User: The target is a polymer-forming cytoskeletal protein from Paenibacillaceae.
Target sequence: MNTIIINGQRITVSGNNVSIVGNCVMVDGQTVTSGLSGTVHVQFEGDLSSLRTDGNVTVHGNVHGNVDAGGSVTCEQVGQNVDAGGSVACNDVQGNVDAGGSVRCGNIQGNIDAGGSIRHQ
Starting antibody, heavy-chain and light-chain variable domains: VH: QVQLVQSGAEVKKPGSSVKVSCKASGGSFSKHLYGWVRQAPGQGLEWMGVIFPIFGITDYPQRFQGRVTITADESTATAYMELRSLRSDDTAVYYCAREDEPRDNAIYFDYWGQGTLVTVSS VL: DIQMTQSPSSLSASVGDRVTITCRASDMKKHNLNWYQHKPGEAPKLLIYSASSLQTGVPSRFSGSGSGTDFTLTINNLQPEDFATYYCQQHYQFTLSFGGGTKVEIK

The two are predicted to dock like this:
Amino acid sequence: MNTIIINGQRITVSGNNVSIVGNCVMVDGQTVTSGLSGTVHVQFEGDLSSLRTDGNVTVHGNVHGNVDAGGSVTCEQVGQNVDAGGSVACNDVQGNVDAGGSVRCGNIQGNIDAGGSIRHQ
Amino acid sequence: QVQLVQSGAEVKKPGSSVKVSCKASGGSFSKHLYGWVRQAPGQGLEWMGVIFPIFGITDYPQRFQGRVTITADESTATAYMELRSLRSDDTAVYYCAREDEPRDNAIYFDYWGQGTLVTVSS
Amino acid sequence: DIQMTQSPSSLSASVGDRVTITCRASDMKKHNLNWYQHKPGEAPKLLIYSASSLQTGVPSRFSGSGSGTDFTLTINNLQPEDFATYYCQQHYQFTLSFGGGTKVEIK
């Protein structure tokens, strides 16, 4: 069992794949909280395996798989791809970054496709 | 078994600082939330702050945010509380405390250290 | 900082009595609330967590109720070992506070 913090709420979970649909957060397919609005802030005890959301998300930590968001993404390190409908602000990304808005990251190993400005190392 | 062992009693002068240690046993140090609580003579329990080491989260009552710092050292499984600019009304027994495994996402303290008496006198 | 108003500040009671202690939060948020027993020379002991859940090893004569801003600790059939000071403790996210305490004394 691991700890996840969603918008300041501490929750004990057994998985590490996060999905956010509408106002509900699921971890490994199990609903863990609901009634959220605006940008969802996620902290996890360790690295997430994946993150999928239809909205905006800020992850205070790493995701070693993919990040797929309908809105904007803020995250630390990402081990695979980042696909966002809005802007992307991350540290290093090992895969591709596809953003509808701007990209501000550290080192990106793959390709970058942005609808706005690009700033990276 | 979880045990919290605190540093020994201290006598301090006004204006100085004190740093109380709390060594935890029982493993998984950084995965648990630790709190500091004091009790002055004839007074109730007073929350001083919390630390959640694995997330780097700290929080303090507003009346202490300029004077208190809570830290943790995972390599020694030890939490610390430093109170600066000591005054005579800071004389109290200072407790560290730890939760058990989280239940229903509430924050409460199951394990308490033995307490550390800090006396501030001129 | 959230104030928890705990009432009464003290009470006198006899063995076998039923006593009731209340806590009220100063704001409108939904708080988690816990209850502790504290005896001189000992560390505080958790009695009730999440308003009404009884901690393991605590006698069933202790009970908690309430939600939102108003909470109650009840001790039925008061025993000699129950003479102590009782504290409520709230949290909201990672911010905590204690009530002022209620000293339960022998009559």
């Amino acid at each position: 069992m691991n700890t996840i913090i969603i918008n300041g709420q501490r929750i004990t979970v057994s998985g590490n794949n996060v999905s956010i649909v509408g106002n509900c957060v699921m971890v490994d397919g199990q609903t863990v909280t609901s009634g959220l609005s605006g940008t969802v802030h996620v902290q996890f005890e360790g690295d997430l395996s994946s993150l999928r959301t239809d909205g905006n998300v800020t992850v205070h930590g790493n995701v070693h798989g993919n990040v797929d968001a309908g809105g904007s993404v803020t995250c630390e390190q990402v081990g695979q791809n980042v696909d966002a409908g809005g802007s992307v602000a991350c540290n290093d990304v090992q895969g591709n970054v596809d953003a509808g808005g701007s990209v501000r990251c550290g080192n990106i190993q793959g390709n970058i496709d942005a609808g706005g400005s690009i700033r990276h190392q | 078994q979880v045990q919290l062992v605190q540093s020994g009693a201290e006598v301090k002068k006004p204006g100085s600082s004190v740093k109380v240690s709390c060594k935890a046993s029982g493993g998984s140090f950084s995965k648990h939330l630790y709190g500091w609580v004091r009790q002055a003579p004839g007074q109730g329990l007073e929350w001083m702050g919390v630390i959640f080491p694995i997330f780097g989260i700290t929080d303090y009552p507003q009346r202490f945010q300029g004077r208190v710092t809570i830290t943790a050292d995972e390599s020694t499984a030890t939490a610390y509380m430093e109170l600066r600019s000591l005054r005579s009304d800071d004389t109290a027994v200072y407790y560290c405390a730890r939760e058990d495994e989280p239940r229903d996402n509430a924050i409460y303290f199951d394990y308490w250290g033995q307490g550390t008496l800090v006396t501030v006198s001129s | 900082d959230i104030q928890m108003t705990q009432s009464p500040s003290s009470l006198s009671a006899s063995v076998g009595d039923r006593v009731t202690i209340t806590c009220r939060a100063s704001d409108m948020k939904k708080h988690n609330l816990n209850w502790y027993q504290h005896k001189p020379g000992e560390a505080p002991k958790l009695l009730i967590y999440s308003a009404s859940s009884l901690q393991t090893g605590v006698p069933s004569r202790f009970s908690g109720s309430g939600s939102g801003t108003d909470f109650t600790l009840t001790i039925n059939n008061l025993q000699p070992e129950d003479f102590a000071t009782y504290y409520c403790q709230q949290h909201y996210q990672f911010t905590l506070s204690f009530g002022g305490g209620t000293k339960v004394e022998i009559k």
Every structure and every effect on binding discussed here comes out of a structure prediction model, not a laboratory test. Residues are numbered sequentially along each chain. Should heavy-chain arginine 103 to serine, in CDR-H3, be considered a gain-of-binding variant?

Expert: Yes, it is predicted to gain binding, and it becomes the best design so far. Heavy-chain Arg103 has no lasting contact with the target, while Ser103 just brushes target Arg10 and Thr12. The larger change is next door: heavy-chain Asp104 now rests against target Ile11 and hydrogen-bonds to both the side chain and the backbone of target Thr12. One plausible reason is that the substitution removes a positive charge close to target Arg10, which is also positive.

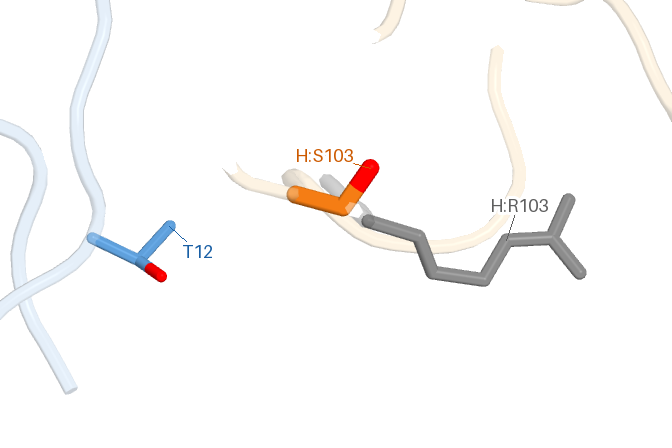
Heavy-chain arginine 103 to serine near target Thr12, with the old side chain in gray, the new one in orange and the target in blue. Only one of the repeated predictions is pictured each time, with dashes for its possible hydrogen bonds; a bond that most other predictions lack is treated as absent in the text.

User: Would heavy-chain leucine 33 to phenylalanine, in CDR-H1, help or hurt the interaction with the target?

Expert: Hurt, and by a large margin in the prediction, so the best design so far stays as it is. Heavy-chain Leu33 lies against target Arg10. In the mutant, the model cannot settle on a position for Phe33, so its contacts can't be read. Phenylalanine is bulkier than leucine, and there may be no room for the extra size here.

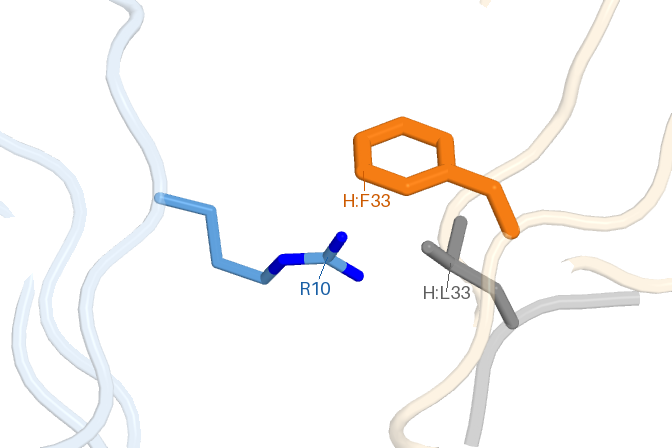
Heavy-chain leucine 33 to phenylalanine, shown with target Arg10.

User: If the binder carried heavy-chain phenylalanine 52 to tyrosine, in CDR-H2, would its binding to the target get stronger?

Expert: Yes, it is expected to get stronger, and this mutant is the new best design so far. Heavy-chain Phe52 touches target Thr3, Ile5 and Arg10. Tyr52 gives up Thr3, keeps the other two and adds a hydrogen bond to Arg10. Tyrosine is still aromatic but carries a polar hydroxyl, which probably suits a neighbor that is both broad and charged. Elsewhere, the backbone of heavy-chain Phe55 gains a hydrogen bond to target Gln43, and heavy-chain Pro102 settles against Arg10.

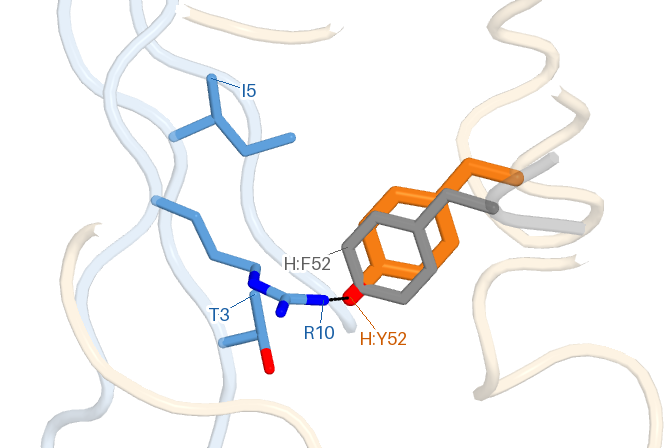
Heavy-chain phenylalanine 52 to tyrosine, shown with target Thr3, Ile5 and Arg10.

User: Evaluate the effect of a double substitution, heavy-chain phenylalanine 55 to asparagine in CDR-H2 and proline 102 to leucine in CDR-H3, on the affinity of the binder for the target.

Expert: Predicted affinity decreases sharply, and the pair is dropped. Heavy-chain Phe55 covers a wide patch of the target, touching Thr3, Ile5, Gln43, Phe44 and Glu45, while Pro102 leans on Arg10. Neither Asn55 nor Leu102 gets a reliable position in the model. Asparagine is smaller and more polar than phenylalanine, so it seems a poor cover for that patch, but the two changes arrive together and the loss can't be assigned to either.

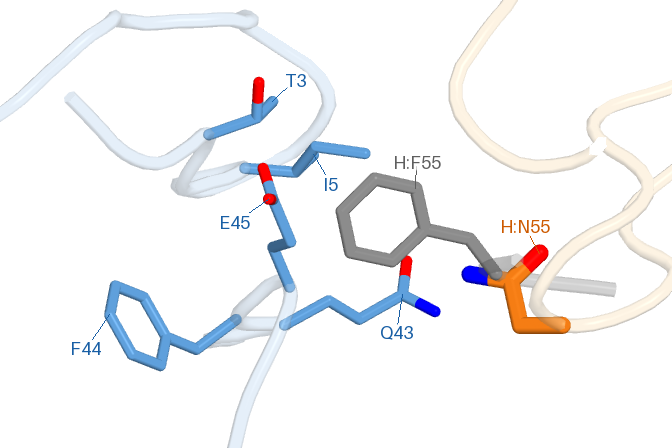
Heavy-chain phenylalanine 55 to asparagine, laid onto the earlier design's pose, with target Thr3, Ile5, Gln43, Phe44 and Glu45.

User: How does combining heavy-chain alanine 106 to aspartate with isoleucine 107 to tyrosine, both in CDR-H3, change affinity for the target?

Expert: It probably lowers it, and by a lot; the best design so far is unchanged. The contacts don't show why. The backbone at heavy-chain position 106 keeps its hydrogen bond to target Arg10, and Tyr107 sits more firmly against Arg10 than Ile107, which only grazes it. The one recorded loss is the hydrogen bond from the backbone of heavy-chain Phe55 to target Gln43, which seems small beside the predicted drop. Nothing here separates the two substitutions.

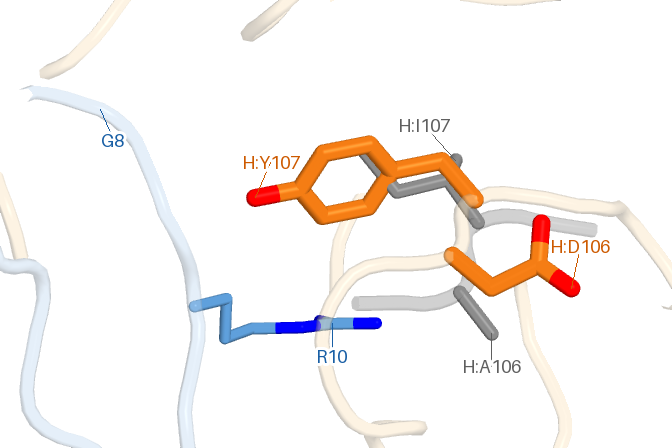
Heavy-chain alanine 106 to aspartate and isoleucine 107 to tyrosine, shown with target Gly8 and Arg10.

User: If you have time, could you check for me whether light-chain serine 53 to threonine, in CDR-L2, gives the target a stronger partner than the best design so far?

Expert: No, an equivalent one is predicted, so the substitution is not carried forward. Neither Ser53 nor Thr53 makes a lasting contact with the target. The two side chains are also alike, both small and both bearing a hydroxyl, so a flat result is unsurprising.

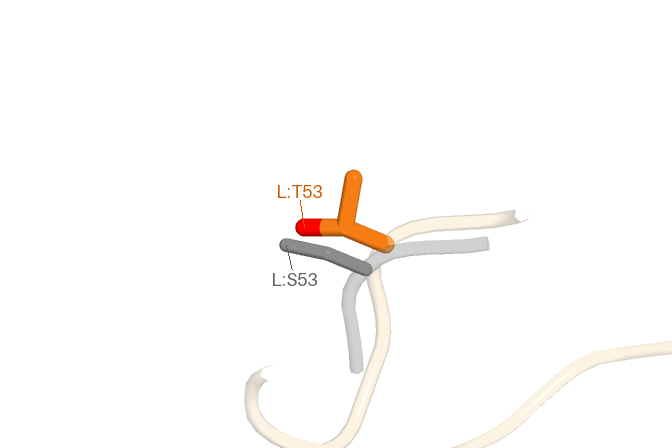
Light-chain serine 53 to threonine, with no target residue close enough to be drawn.

User: Should the pair heavy-chain aspartate 104 to asparagine and alanine 106 to glycine, both in CDR-H3, be considered a gain-of-binding variant?

Expert: Yes, the pair is predicted to gain binding, and it becomes the best design so far. Asn104 keeps both hydrogen bonds that Asp104 makes to target Thr12, to its side chain and its backbone, but no longer rests against Ile11. Gly106 only skims target Arg10, where the backbone of Ala106 has a hydrogen bond. The backbones of heavy-chain Ser103 and Asn105 lose hydrogen bonds to Arg10 as well. On a simple count this looks like a step back, so the contacts don't explain the gain, and neither substitution can claim it alone.

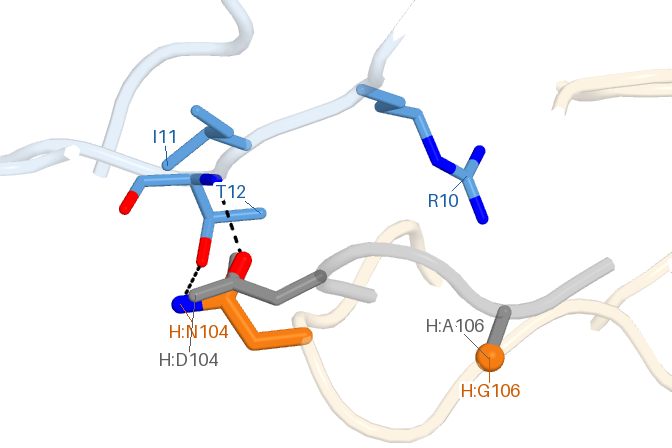
Heavy-chain aspartate 104 to asparagine and alanine 106 to glycine, shown with target Arg10, Ile11 and Thr12.

User: Would heavy-chain tyrosine 52 to aspartate help or hurt the interaction with the target?

Expert: Hurt, with a large predicted loss, so Tyr52 stays. Heavy-chain Tyr52 both lies against target Arg10 and hydrogen-bonds to it. Aspartate might seem attractive, since its negative charge is opposite to arginine's, yet the model finds no dependable position for Asp52. The likely cost is the broad aromatic surface, which aspartate cannot replace.

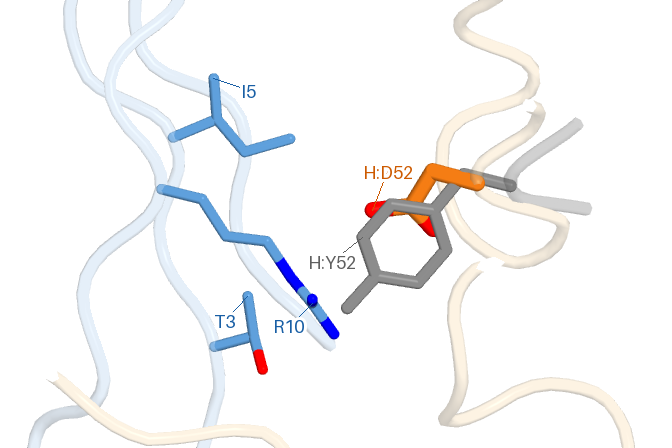
Heavy-chain tyrosine 52 to aspartate, shown with target Thr3, Ile5 and Arg10.

User: If the binder carried heavy-chain isoleucine 57 to proline, in CDR-H2, would its binding to the target get stronger?

Expert: No, it is predicted to weaken severely, and the substitution is discarded. Heavy-chain Ile57 only skims target Ile5 and Gln43, and Pro57 has no stable contact at all. Meanwhile heavy-chain Lys31 comes to rest against target Glu45, and the backbone of Gly106 gains a hydrogen bond to Arg10. Such a light contact lost, with others gained, doesn't account for so large a drop.

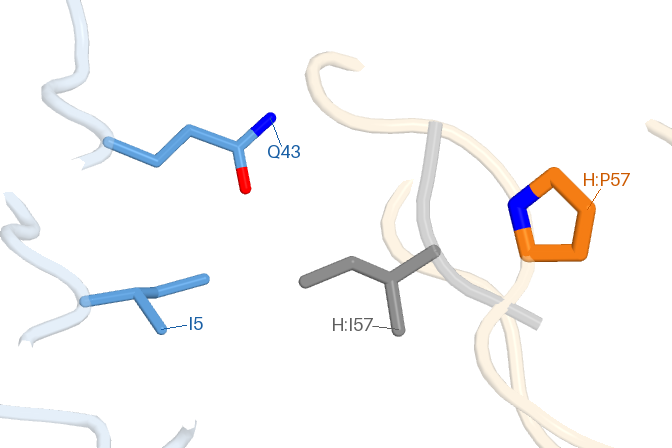
Heavy-chain isoleucine 57 to proline, shown with target Ile5 and Gln43.

User: Evaluate the effect of light-chain phenylalanine 94 to threonine, in CDR-L3, on the affinity of the binder for the target.

Expert: Predicted affinity decreases greatly, and the best design so far keeps its phenylalanine. Light-chain Phe94 presses against target Ile5 and Arg10; Thr94 holds neither. Threonine is small and has no ring, so it probably leaves Ile5 and the length of Arg10 uncovered.

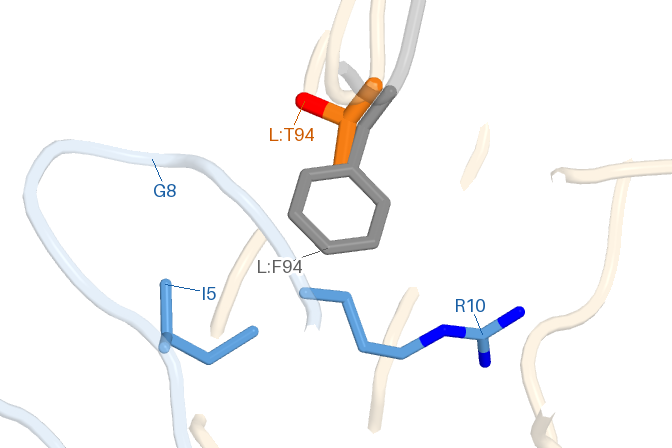
Light-chain phenylalanine 94 to threonine, shown with target Ile5, Gly8 and Arg10.

User: How does heavy-chain glycine 106 to tryptophan change affinity for the target?

Expert: It probably lowers it, so Gly106 is retained. Gly106 merely grazes target Arg10, whereas the backbone of Trp106 makes a hydrogen bond to it. That extra bond doesn't rescue the mutant in the prediction. Tryptophan is the largest side chain and glycine has none, so crowding in CDR-H3 is a reasonable guess, though the contacts don't show it.

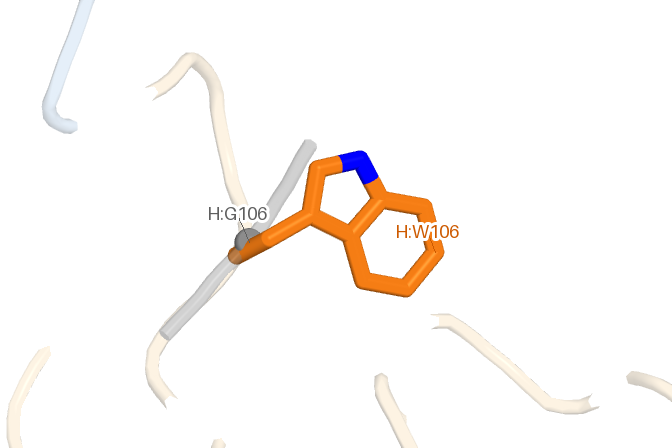
Heavy-chain glycine 106 to tryptophan, with no target residue close enough to be drawn.

User: If you have time, could you check for me whether light-chain phenylalanine 94 to tyrosine gives the target a stronger partner than the best design so far?

Expert: No, a much weaker one is predicted, and Phe94 remains. Light-chain Tyr94 only brushes target Ile5, Gly8 and Arg10, in place of the firm contact Phe94 has with Ile5 and Arg10. The two residues differ by a single hydroxyl, so the added polarity is probably unwelcome beside greasy Ile5.

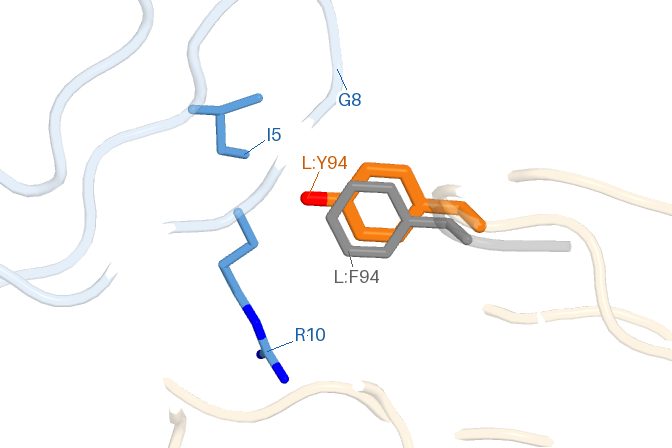
Light-chain phenylalanine 94 to tyrosine, shown with target Ile5, Gly8 and Arg10.

User: Should heavy-chain tyrosine 52 to tryptophan together with light-chain phenylalanine 94 to leucine be considered a gain-of-binding variant?

Expert: No, the pair is predicted to lose binding heavily, and neither substitution is kept. Tyr52 and Phe94 both bear on target Arg10, Tyr52 with a hydrogen bond too, and Phe94 also covers Ile5. The model places neither Trp52 nor Leu94 reliably. Two residues that share Arg10 change at once, so this mutant alone can't say which matters more.

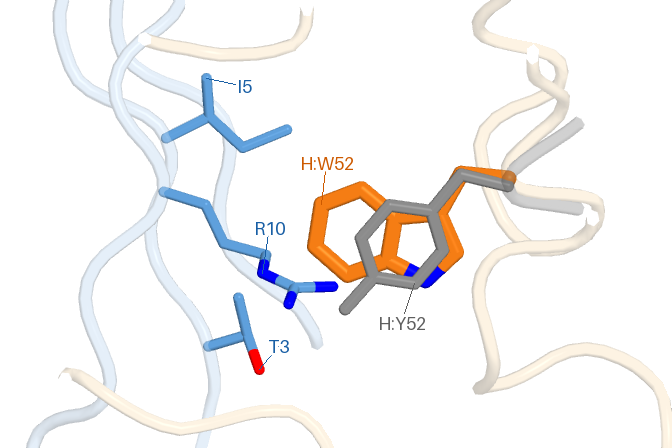
Heavy-chain tyrosine 52 to tryptophan, shown with target Thr3, Ile5 and Arg10.

User: Would light-chain phenylalanine 94 to leucine, on its own, help or hurt the interaction with the target?

Expert: Hurt, though the predicted loss is plain rather than large. The best design so far stands. Leu94 only skims target Gly8 and loses Phe94's hold on Ile5 and Arg10, while heavy-chain Tyr52 now reaches Ile5. Leucine is greasy but lacks the aromatic ring, which appears to matter here. As the pair with Trp52 fares worse than this, the tryptophan probably adds harm of its own.

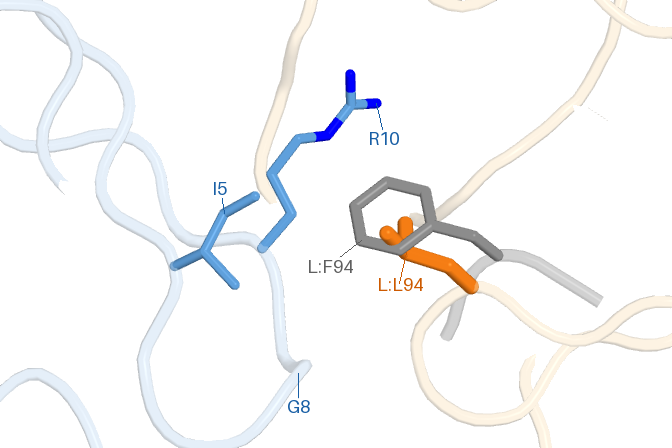
Light-chain phenylalanine 94 to leucine, shown with target Ile5, Gly8 and Arg10.

User: If the binder carried heavy-chain phenylalanine 55 to arginine and light-chain glutamine 93 to tyrosine, the latter in CDR-L3, would its binding to the target get stronger?

Expert: No, it is predicted to weaken drastically, and the pair is rejected. Phe55 covers target Thr3, Ile5, Gln43, Phe44 and Glu45. Light-chain Gln93 hydrogen-bonds to the backbone of target Asn7 and sits against Gly8. Neither replacement has a trustworthy position in the model. Arginine could in principle attract Glu45, but its charge is a poor match for Ile5 and Phe44. The blame still can't be divided between the two.

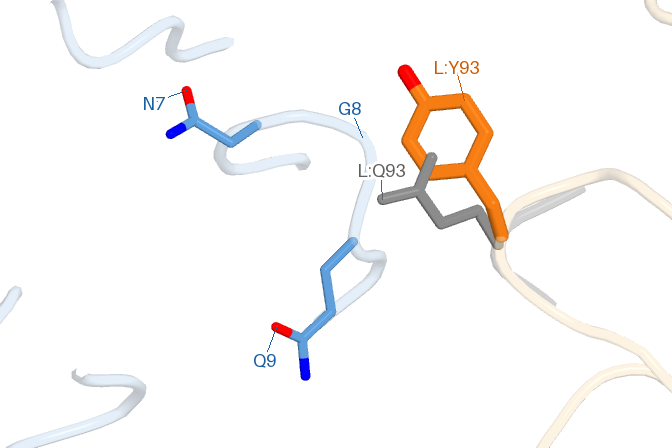
Light-chain glutamine 93 to tyrosine, laid onto the earlier design's pose, with target Asn7, Gly8 and Gln9.

User: Evaluate the effect of heavy-chain leucine 33 to valine on the affinity of the binder for the target.

Expert: No discernible effect on affinity is predicted, so Leu33 is left in place. In the best design so far Leu33 only grazes target Arg10, and Val33 does the same. Both are greasy, and valine is slightly smaller, so little changes.

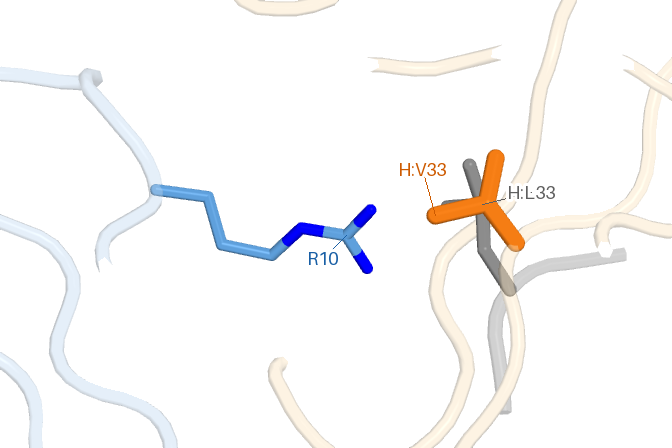
Heavy-chain leucine 33 to valine, shown with target Arg10.

User: How does heavy-chain tyrosine 52 to isoleucine change affinity for the target?

Expert: It probably lowers it, and the substitution is not adopted. Ile52 merely skims target Arg10, losing both the hydrogen bond and the close contact of Tyr52. Heavy-chain Ile57 picks up a contact with target Ile5, but that doesn't make up the difference. Isoleucine offers neither a ring nor a polar group for the arginine.

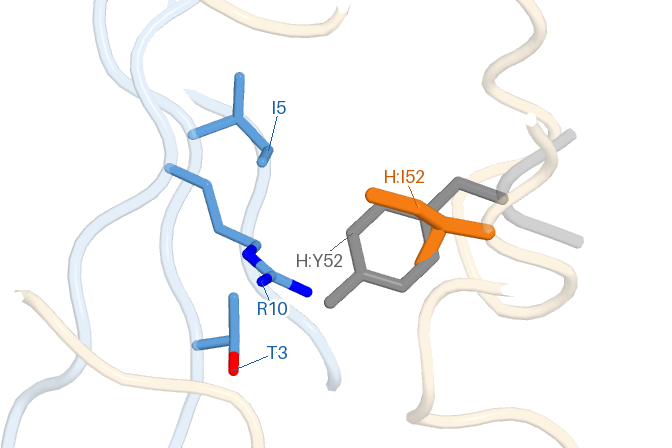
Heavy-chain tyrosine 52 to isoleucine, shown with target Thr3, Ile5 and Arg10.

User: Which design is best overall?

Expert: The one with four heavy-chain substitutions: phenylalanine 52 to tyrosine, arginine 103 to serine, aspartate 104 to asparagine and alanine 106 to glycine. It is predicted to bind far better than the start, though the model is only moderately confident in its interface.
Best design, heavy-chain and light-chain variable domains: VH: QVQLVQSGAEVKKPGSSVKVSCKASGGSFSKHLYGWVRQAPGQGLEWMGVIYPIFGITDYPQRFQGRVTITADESTATAYMELRSLRSDDTAVYYCAREDEPSNNGIYFDYWGQGTLVTVSS VL: DIQMTQSPSSLSASVGDRVTITCRASDMKKHNLNWYQHKPGEAPKLLIYSASSLQTGVPSRFSGSGSGTDFTLTINNLQPEDFATYYCQQHYQFTLSFGGGTKVEIK

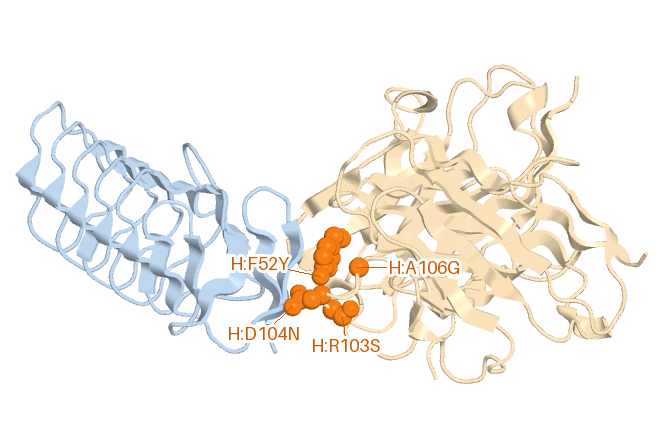
The whole final complex, with the target in pale blue, the binder in pale orange and the side chains that differ from the start as orange spheres.

User: What does this target want from a binder?

Expert: The predictions favor aromatic side chains around target Arg10 and Ile5. Heavy-chain position 52 does best with tyrosine, which pairs a ring with a hydrogen bond to Arg10; phenylalanine ranks lower, and aspartate and isoleucine lose. Light-chain position 94 wants phenylalanine itself, since threonine, tyrosine and leucine all lose.

Heavy-chain Phe55 looks valuable for its broad contact, and light-chain Gln93 for its bond to the backbone of Asn7, but both are tested only in pairs, so that is less certain. The same caution applies to heavy-chain Pro102 against Arg10.

In CDR-H3, serine is favored over arginine at 103, and a small polar residue at 104 can hold Thr12. Position 106 seems to prefer something small, as tryptophan loses there. Position 33 accepts leucine or valine but not phenylalanine, and proline is best avoided at 57. Two salt bridges, heavy-chain Lys31 to target Glu45 and heavy-chain Glu99 to target Arg10, suit the charges on the target, but no substitution tests them.